# Fitting an antibody Fv to a tetratricopeptide repeat protein

A lone lysine on a loop marked one edge of this site, beside a largely hydrophobic stretch of helix, turn and helix. The target was a tetratricopeptide repeat-containing protein from Archangiaceae, possibly a single domain of it. All structures and binding effects here were computed, not measured.

Target sequence: MRGRQRRTLDDLLREADLRENDGIFLRATALWKWALWLEPKRTELHERLASTYERMDLRIEAREHLRKAASHYTILGDVDRLVRTMERLQVLSPGK

Starting Fv: VH: QVQLKQSDAELVKPGASVKISCKASGYDIARQNIHWVKQKPEQGLDWIGYIIAVLDMIKYNEKFKDKVTLTADKSSSTASMHLNSLTSEDSAVYFCKRTEPYGDYWGQGTTLTVSS VL: DILMTQSHKFMSTSVGDRVSITCKASQDVSDYVAWYQQKPGRSPKVLIYSASNRATGVPDRFTGSGSGTDFTLTISNVQSEDLTDYFCQQNYTGKLTFGVGTKLELK

The two are predicted to dock like this:
């Protein structure tokens, strides 16, 4: 039986990387979300989630996380990351 | 090091238009999130809007959208705010500012006086 | 629009004291709040961003706290150069609104 565990952010990120590299995508997304719940300002984790959802062919979910990242980068004034994020959103957009 | 230098104080007549500029040194102005802010003497600060020129992203405070046009010019590394149909209510100090993750930078301010 | 309310326009203090300046948001803004210092005739200077993080070069005596709707700037060991204006700013949606400011004066 698993008791209550306190996990550091670093532990969650390390395990999430391992699960993603192993192709266990649902677990990787759960761990990325747990890390975001602990530190909501870690905007790069939205990008990691988007990449993982993209590998799962879940384009709606990927776009939603990229929109969250874009909103955060706009507020932060991180225009270089914002430009990259908007480019990724364009790639994931439905055909016009 | 990034610095924001604003154009000199302006004295203009009611009904005229004016352009207040903000020049960035050490960085491409088009790749910055440039905000504009109005401050009247002994009053609070009013946010006017922002521009991120490389993305053609411009957002205005609804209060100012018919008064103000924001632009940026890559070749001169200058962001500009155009104010039209000036009245005495437009007399204020106007600031440009940018935000970075670890702090922000403000221009020195440009005083606009609208007087008949 | 999100209103930022500073309840005290003026506060009196003495050099060496501890003073707390408060700011209330009209809705939950998480921790997207900054605190600024402004001296007469000067542009604002950021002291605190993200509610509690000191900006580069800001002395330890300035601390920020709060989340949601209630925010506090605390100045410990007040210095004479601290006797000036302070205001809060929210950036919850990228649209900025500012408190009207609190002027810190010598008692």
């Amino acid at each position: 039986m698993r008791g209550r565990q306190r996990r550091t952010l670093d532990d969650l990120l390390r395990e999430a990387d391992l699960r993603e590299n192993d192709g266990i995508f649902l677990r990787a997304t759960a761990l990325w979300k747990w890390a975001l719940w602990l530190e909501p300002k870690r905007t790069e984790l939205h990008e990691r989630l988007a990449s993982t959802y993209e590998r799962m062919d879940l384009r709606i979910e990927a776009r939603e996380h990229l929109r969250k990242a874009a909103s955060h980068y706009t507020i932060l004034g991180d225009v270089d990351r914002l430009v990259r994020t908007m480019e990724r959103l364009q790639v994931l957009s439905p055909g016009k | 090091q990034v610095q924001l230098k604003q154009s000199d104080a302006e004295l203009v007549k009611p009904g005229a238009s004016v352009k207040i500029s903000c020049k960035a040194s050490g960085y491409d102005i088009a790749r910055q999130n440039i905000h504009w802010v109005k401050q009247k003497p002994e009053q609070g600060l009013d946010w006017i809007g922002y521009i991120i020129a490389v993305l053609d992203m411009i957002k205005y405070n609804e209060k100012f959208k018919d008064k103000v046009t924001l632009t940026a010019d890559k070749s001169s590394s200058t962001a500009s705010m155009h104010l039209n149909s000036l009245t005495s209510e437009d007399s204020a100090v106007y600031f440009c500012k940018r935000t970075e993750p670890y702090g922000d930078y403000w221009g020195q301010g440009t005083t606009l006086t609208v007087s008949s | 629009d999100i209103l930022m309310t500073q309840s005290h326009k003026f506060m009196s203090t003495s050099v060496g004291d501890r003073v707390s300046i408060t700011c209330k948001a009209s809705q939950d803004v998480s921790d997207y709040v900054a605190w600024y210092q402004q001296k007469p005739g000067r542009s604002p200077k950021v002291l605190i961003y993200s509610a509690s993080n000191r900006a580069t070069g800001v002395p330890d005596r300035f601390t920020g706290s709060g989340s949601g709707t209630d925010f506090t700037l605390t100045i410990s060991n007040v210095q004479s150069e601290d006797l000036t204006d302070y205001f809060c700013q929210q950036n919850y949606t990228g649209k900025l609104t500012f408190g009207v400011g609190t002027k810190l004066e010598l008692k």

Numbering is sequential along each chain, with no antibody scheme applied. Initially, heavy-chain Ile52 and Leu55 covered the target's Val79, Leu82, Val83 and Met86, while other side chains met target Thr74 and Ile75. Salt bridges joined heavy-chain Arg31 to target Asp80 and light-chain Asp31 to that lysine, Lys41. Each mutant was built on the running best.

## The Gly77 turn and the Lys41 edge

The first mutant had phenylalanine in place of heavy-chain Thr99, a CDR-H3 residue that grazed target Ile75, Leu76 and Gly77. Introducing it brought a decline in predicted binding. The ring did rest against Ile75 and Leu76, so contacts alone did not explain the loss; it may have been too bulky beside the turn.

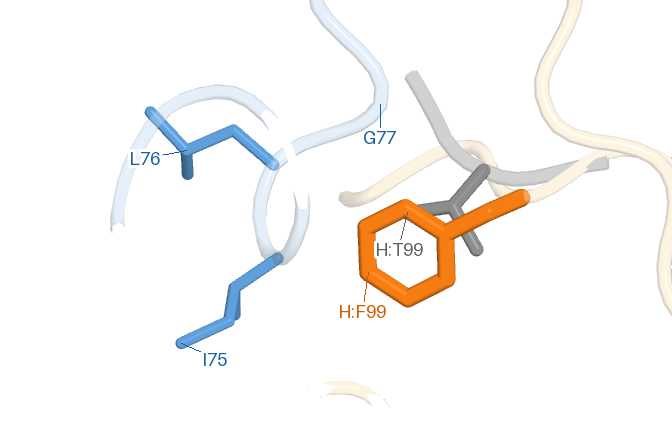
Phenylalanine in place of heavy-chain Thr99 near target Ile75, Leu76 and Gly77, with the old side chain gray, the new one orange and target residues blue. In every panel, a dashed line is a polar contact in that particular model; some don't hold up in repeat predictions, and the text doesn't count them.

Next came arginine in place of light-chain Ser50, which hydrogen-bonded to target Lys41, and valine in place of light-chain Thr93, which brushed target Ile75. As a result, predicted affinity was neither gained nor lost, and neither was kept. Arg50 leaned on target Leu76, Val93 stayed marginal, and light-chain Tyr32 left Lys41. The new contact perhaps offset those lost.

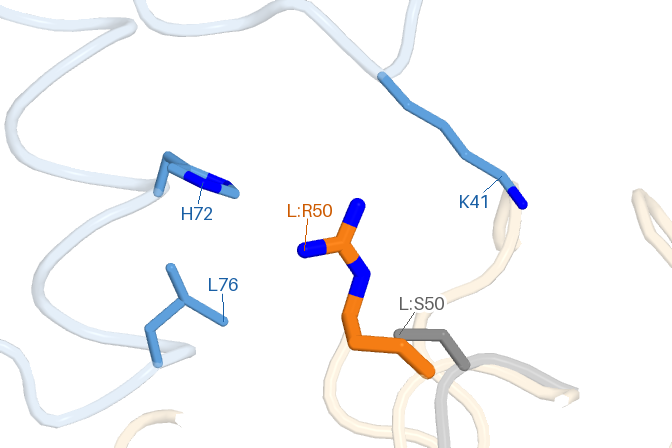
Arginine in place of light-chain Ser50, with target Lys41, His72 and Leu76.

Tryptophan in place of heavy-chain Tyr27, which had no stable contact, was paired with proline in place of light-chain Tyr32, which lay against target Lys41. The effect on modelled binding was neutral, and the running best stood. Neither new residue engaged the target, and light-chain Ser50 lost its bond to Lys41, suggesting that these particular lysine contacts were worth little.

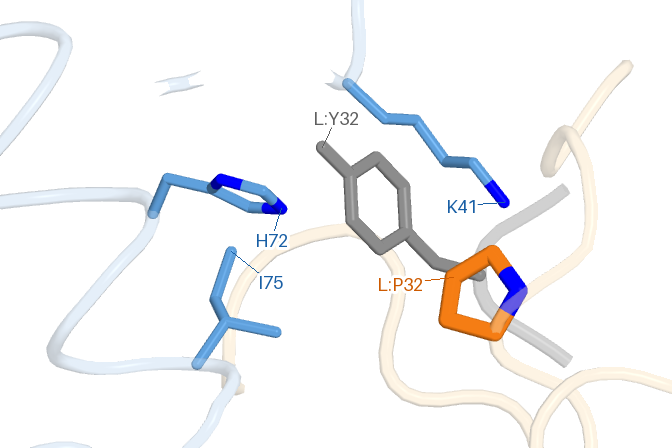
Proline in place of light-chain Tyr32, with target Lys41, His72 and Ile75.

Another mutant put valine in place of heavy-chain Glu100, which skimmed target Leu76, and aspartate in place of light-chain Ser30, which had no lasting contact. Set against the running best, it was a stronger predicted binder, and both substitutions were carried forward. Val100 grazed target Leu76 and Gly77, and Asp30 just reached target Lys41, which lost its bond to light-chain Ser50. Removing a charge beside a leucine could have helped, as could adding one near a lysine.

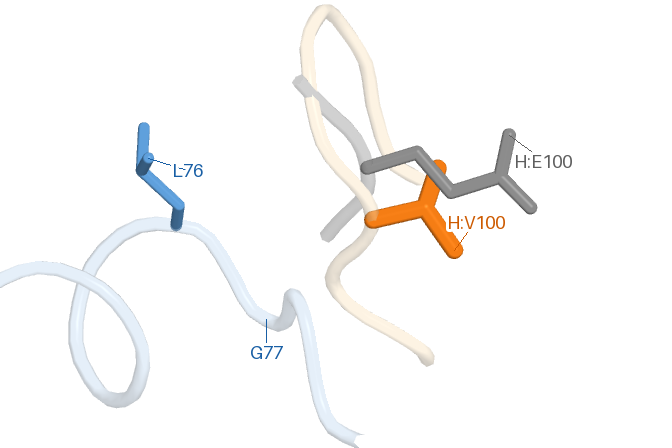
Valine in place of heavy-chain Glu100, with target Leu76 and Gly77.

## The Leu82 patch and the light-chain rim

Phenylalanine was tried in place of heavy-chain Leu55, the CDR-H2 residue seated on target Leu82, Val83 and Met86. This mutant was predicted to be strongly affinity-lowering. The ring reached the same residues, but heavy-chain Met57 came off Leu82 and light-chain Tyr32 came off target Ile75, both contacts of the running best. The larger side chain probably disturbed how the Fv sat.

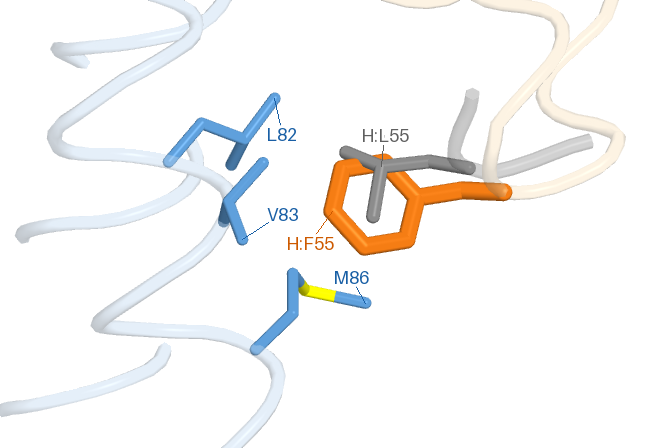
Phenylalanine in place of heavy-chain Leu55, with target Leu82, Val83 and Met86.

The same phenylalanine was then combined with leucine in place of heavy-chain Met57, a partner of target Leu82. The light chain took alanine in place of Asn91, which lay against target Ile75 and bonded to its backbone, and leucine in place of Thr93, which brushed it. Introducing all four gave a steep decline in predicted binding. No reliable pose emerged to interpret, though Phe55 had already been costly alone.

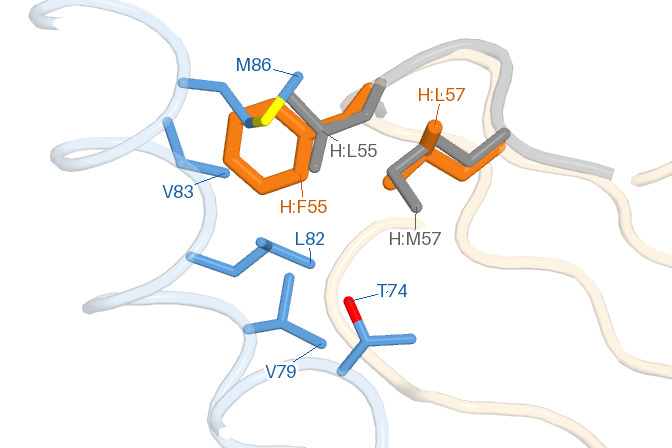
Phenylalanine and leucine in place of heavy-chain Leu55 and Met57, laid onto the earlier pose beside target Thr74, Val79, Leu82, Val83 and Met86.

Histidine in place of heavy-chain Arg31, the partner of target Asp80, came with leucines in place of light-chain Tyr32, Tyr92 and Gly94. Tyr32 had contacted target Lys41, His72 and Ile75 and hydrogen-bonded to His72; the other two skimmed Ile75. As a result, much predicted affinity was lost. The Fv could not be placed with confidence, and no single substitution could be blamed.

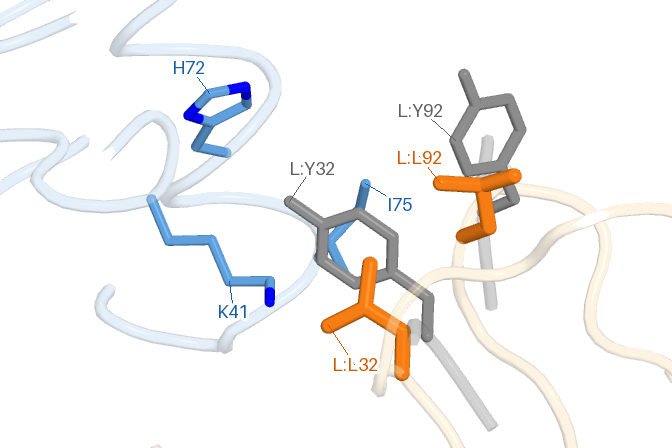
Leucines in place of light-chain Tyr32 and Tyr92, with target Lys41, His72 and Ile75.

Alanine went in place of light-chain Asp30, then only in glancing contact with target Lys41. The effect on computed binding was neutral, so Asp30 stayed. Ala30 made no lasting contact, which suggested that the earlier gain owed more to heavy-chain Val100 than to this aspartate.

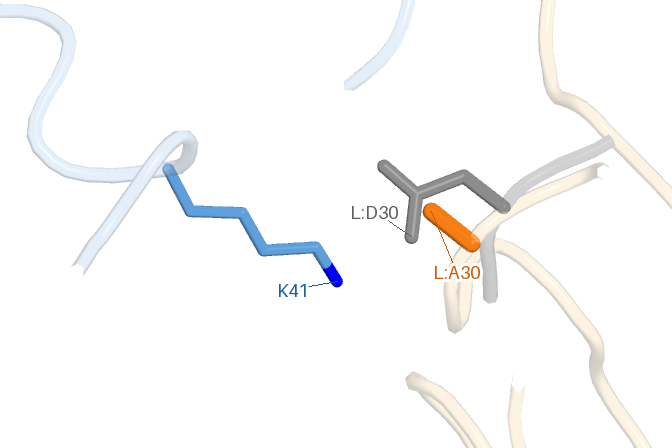
Alanine in place of light-chain Asp30, with target Lys41.

## CDR-H2, from Thr74 to Met86

One mutant carried threonine in place of heavy-chain Tyr50, whose ring rested on target Thr74. Against the running best, it was a weaker predicted binder. Thr50 seemed too short to reach the target, and although heavy-chain Asn33 picked up target Gly77, heavy-chain Met57 lost target Leu82.

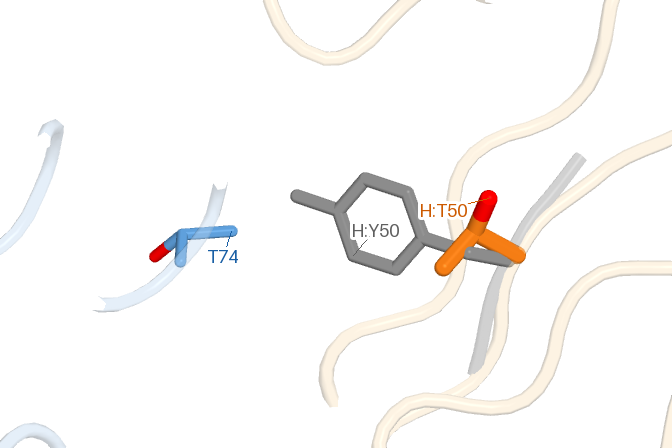
Threonine in place of heavy-chain Tyr50, with target Thr74.

A broader heavy-chain mutant had asparagine in place of Tyr50, valine in place of Ile52, lysine in place of Leu55 and serine in place of Met57. Together, the originals covered target Thr74, Val79, Leu82, Val83 and Met86. It was computed to be severely affinity-lowering. The Fv adopted a different pose, with Lys55 bridging to target Asp17 and Glu20, Lys55 and Val52 meeting target Asn21, and Asn50 and Ser57 disengaged. The more polar loop presumably no longer suited the hydrophobic patch.

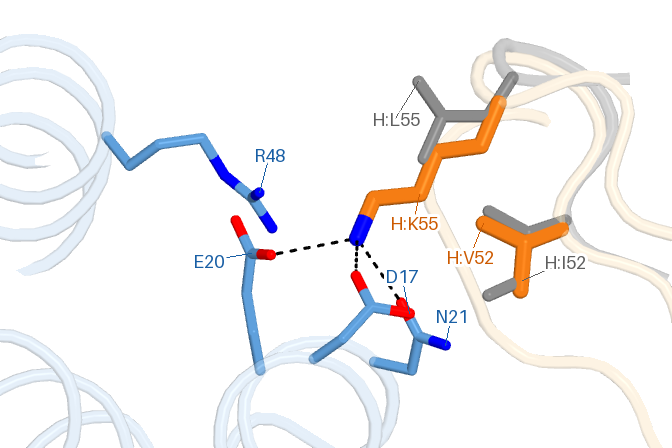
Lysine and valine in place of heavy-chain Leu55 and Ile52, with the old binder laid onto the new pose near target Asp17, Glu20, Asn21 and Arg48.

## The stretch from Thr74 to Asp78

Tyrosine in place of heavy-chain Pro101, which sat against target Asp78, accompanied tryptophan in place of light-chain Tyr92, which grazed target Ile75. Introducing the pair produced a decline in modelled binding. Tyr101 lay on target Leu76 and formed a backbone-to-backbone hydrogen bond with it, while Trp92 remained peripheral. Losing proline's rigidity or its Asp78 contact may have mattered, but neither substitution was isolated.

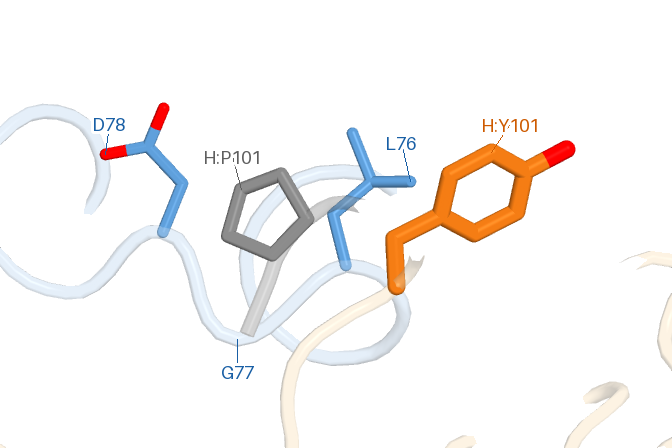
Tyrosine in place of heavy-chain Pro101, with target Leu76, Gly77 and Asp78.

Glutamine was put in place of heavy-chain Thr99, still in light contact with target Ile75, Leu76 and Gly77. As a result, predicted affinity was gained, and this became the running best. Gln99 settled against Gly77, and heavy-chain Pro101 added a contact with Leu76. A slender, flexible polar side chain plausibly fitted the turn better than phenylalanine had.

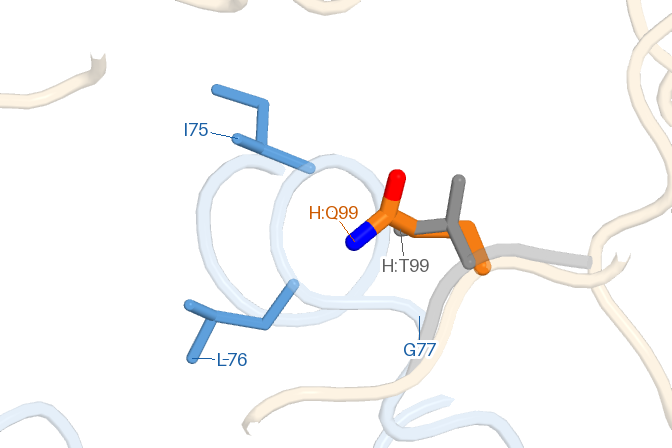
Glutamine in place of heavy-chain Thr99, with target Ile75, Leu76 and Gly77.

The next mutant had methionine in place of heavy-chain Asn33, which bonded to the backbone of target Thr74, and threonine in place of light-chain Gly94, which skimmed target Ile75. It also had lysine and serine in place of heavy-chain Tyr102 and Asp104, neither a regular contact. The effect on predicted binding was positive, and all four were carried forward. Met33 lay across target Thr74 and Gly77, Thr94 covered Thr74 and Ile75, and the other two stayed clear. Heavy-chain Tyr50 lost Thr74, and light-chain Asn91 lost its backbone bond. Closer packing may have outweighed the lost hydrogen bonds, though the credit could not be divided.

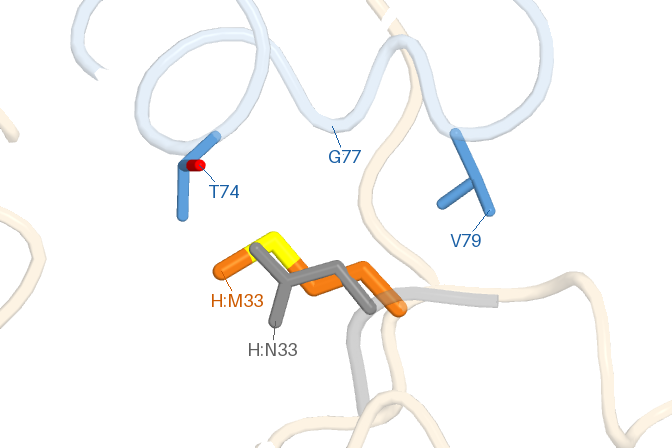
Methionine in place of heavy-chain Asn33, with target Thr74, Gly77 and Val79.

## The charged flanks, Asp80 and Lys41

Histidine in place of heavy-chain Arg31, which bridged to target Asp80, was now paired with serine in place of light-chain Asn91, by then only brushing target Ile75. Compared with the running best, this was a weaker predicted binder. His31 merely grazed target Val79, while Ser91 kept the faint Ile75 contact. The missing salt bridge seemed the likelier cause.

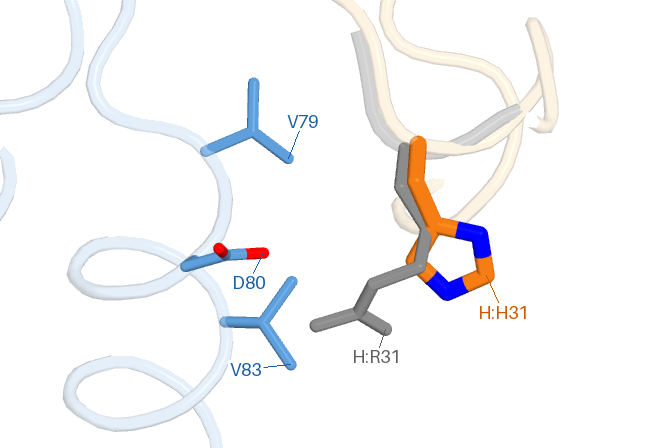
Histidine in place of heavy-chain Arg31, with target Val79, Asp80 and Val83.

Phenylalanine went in place of light-chain Asp31, which by now shared target Lys41 with light-chain Asp30, each forming a salt bridge. The mutant was modelled as affinity-lowering. Phe31 rested on target Pro40 and Lys41, and light-chain Ser50 and Ser52 gained hydrogen bonds to the lysine. However, both bridges disappeared, light-chain Tyr32 left Lys41, and heavy-chain Leu55 left target Met86. Neutral contacts apparently could not replace the charge pairing.

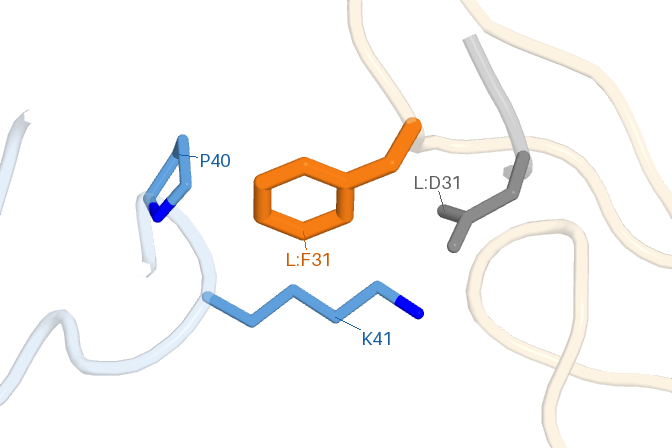
Phenylalanine in place of light-chain Asp31, with target Pro40 and Lys41.

## CDR-H3 against the turn

Leucine was tried in place of heavy-chain Pro101, the neighbor of target Asp78. Introducing it led to a decline in expected binding. Leu101 kept Asp78 and also reached target Leu76, so proline's value perhaps lay in holding the loop's shape.

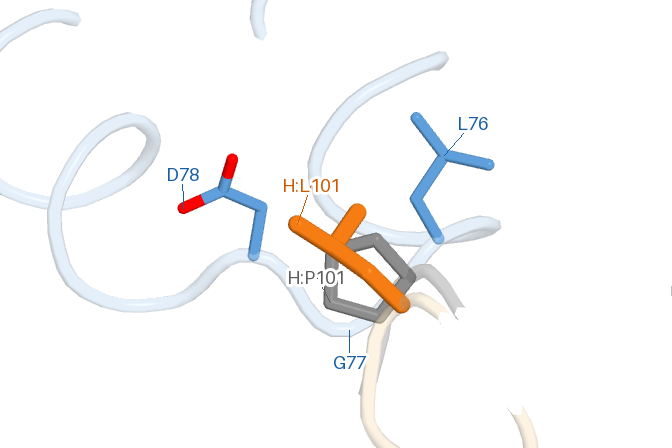
Leucine in place of heavy-chain Pro101, with target Leu76, Gly77 and Asp78.

Aspartate, lysine and isoleucine went in place of heavy-chain Gln99, Val100 and Pro101, with serine in place of light-chain Asp30. Gln99 now grazed target Ile75 through Gly77, Val100 skimmed Leu76 and Gly77, Pro101 met Asp78, and Asp30 bridged to target Lys41. As a result, predicted affinity fell sharply. Ile101 retained Asp78 and its two neighbors touched only faintly, but the Asp30 bridge was gone and heavy-chain Leu55 lost target Met86. New charges beside the turn and the missing proline could also have contributed.

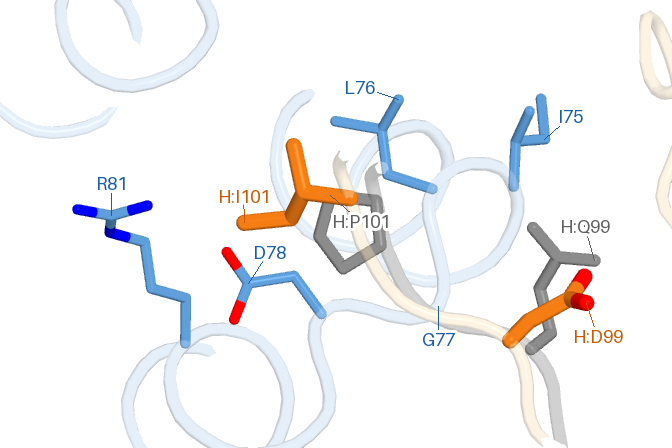
Isoleucine and aspartate in place of heavy-chain Pro101 and Gln99, with target Ile75 through Asp78 and Arg81.

Leucine, alanine and tryptophan in place of heavy-chain Ile52, Val54 and Gln99 were combined with asparagine in place of light-chain Asp31. Ile52 had rested on target Val79, Val54 brushed target Val79 and Val83, Gln99 skimmed the turn, and Asp31 bridged to target Lys41. The effect on computed binding was strongly negative. Leu52 kept Val79, Ala54 lost touch, and Asn31 offered only a hydrogen bond. Trp99 bonded to the backbone of target Ile75 and Leu76 and pressed on Leu76 and Gly77, while heavy-chain Met33 lost Gly77. Crowding at the turn and the lost charge were both plausible causes.

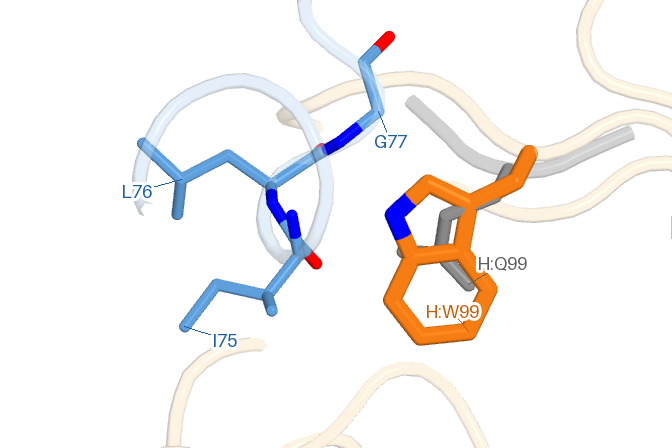
Tryptophan in place of heavy-chain Gln99, with target Ile75, Leu76 and Gly77.

## The whole interface

The best design overall carried heavy-chain Met33, Gln99, Val100, Lys102 and Ser104, with light-chain Asp30 and Thr94. It was predicted to bind far better than the start, and its interface was modelled with confidence.

Final Fv: VH: QVQLKQSDAELVKPGASVKISCKASGYDIARQMIHWVKQKPEQGLDWIGYIIAVLDMIKYNEKFKDKVTLTADKSSSTASMHLNSLTSEDSAVYFCKRQVPKGSYWGQGTTLTVSS VL: DILMTQSHKFMSTSVGDRVSITCKASQDVDDYVAWYQQKPGRSPKVLIYSASNRATGVPDRFTGSGSGTDFTLTISNVQSEDLTDYFCQQNYTTKLTFGVGTKLELK

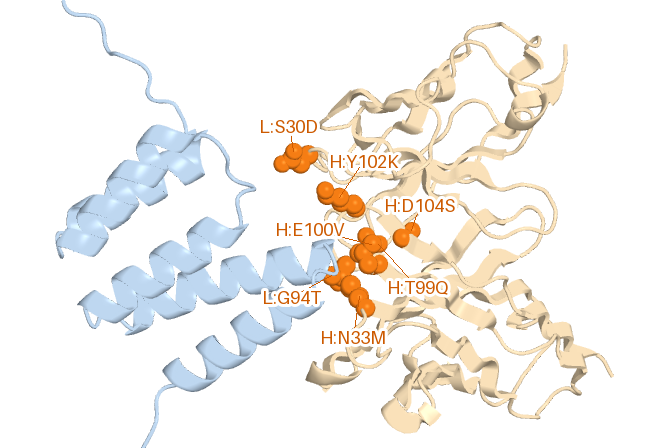
The final complex, with the target pale blue, the binder pale orange and side chains that differ from the start as orange spheres.

The predictions favored nonaromatic hydrophobic side chains on the target's Val79, Leu82, Val83 and Met86, supplied by heavy-chain Ile52, Leu55 and Met57. On the flanks they favored complementary charges: heavy-chain Arg31 for target Asp80 and light-chain Asp31 for target Lys41, with weaker evidence for light-chain Asp30. At the turn they preferred a flexible polar residue, a small nonpolar one and a proline at heavy-chain positions 99, 100 and 101. Heavy-chain Met33 and light-chain Thr94 supplied packing around target Thr74, though they were tested only within a group.

The predictions argued against aromatic rings at heavy-chain 55 or 99, a polar CDR-H2, shrinking heavy-chain Tyr50, replacing Pro101 in that chain, and giving up either original salt bridge. Extra contacts from a larger side chain often failed to improve predicted binding, so fit appeared to matter more than size.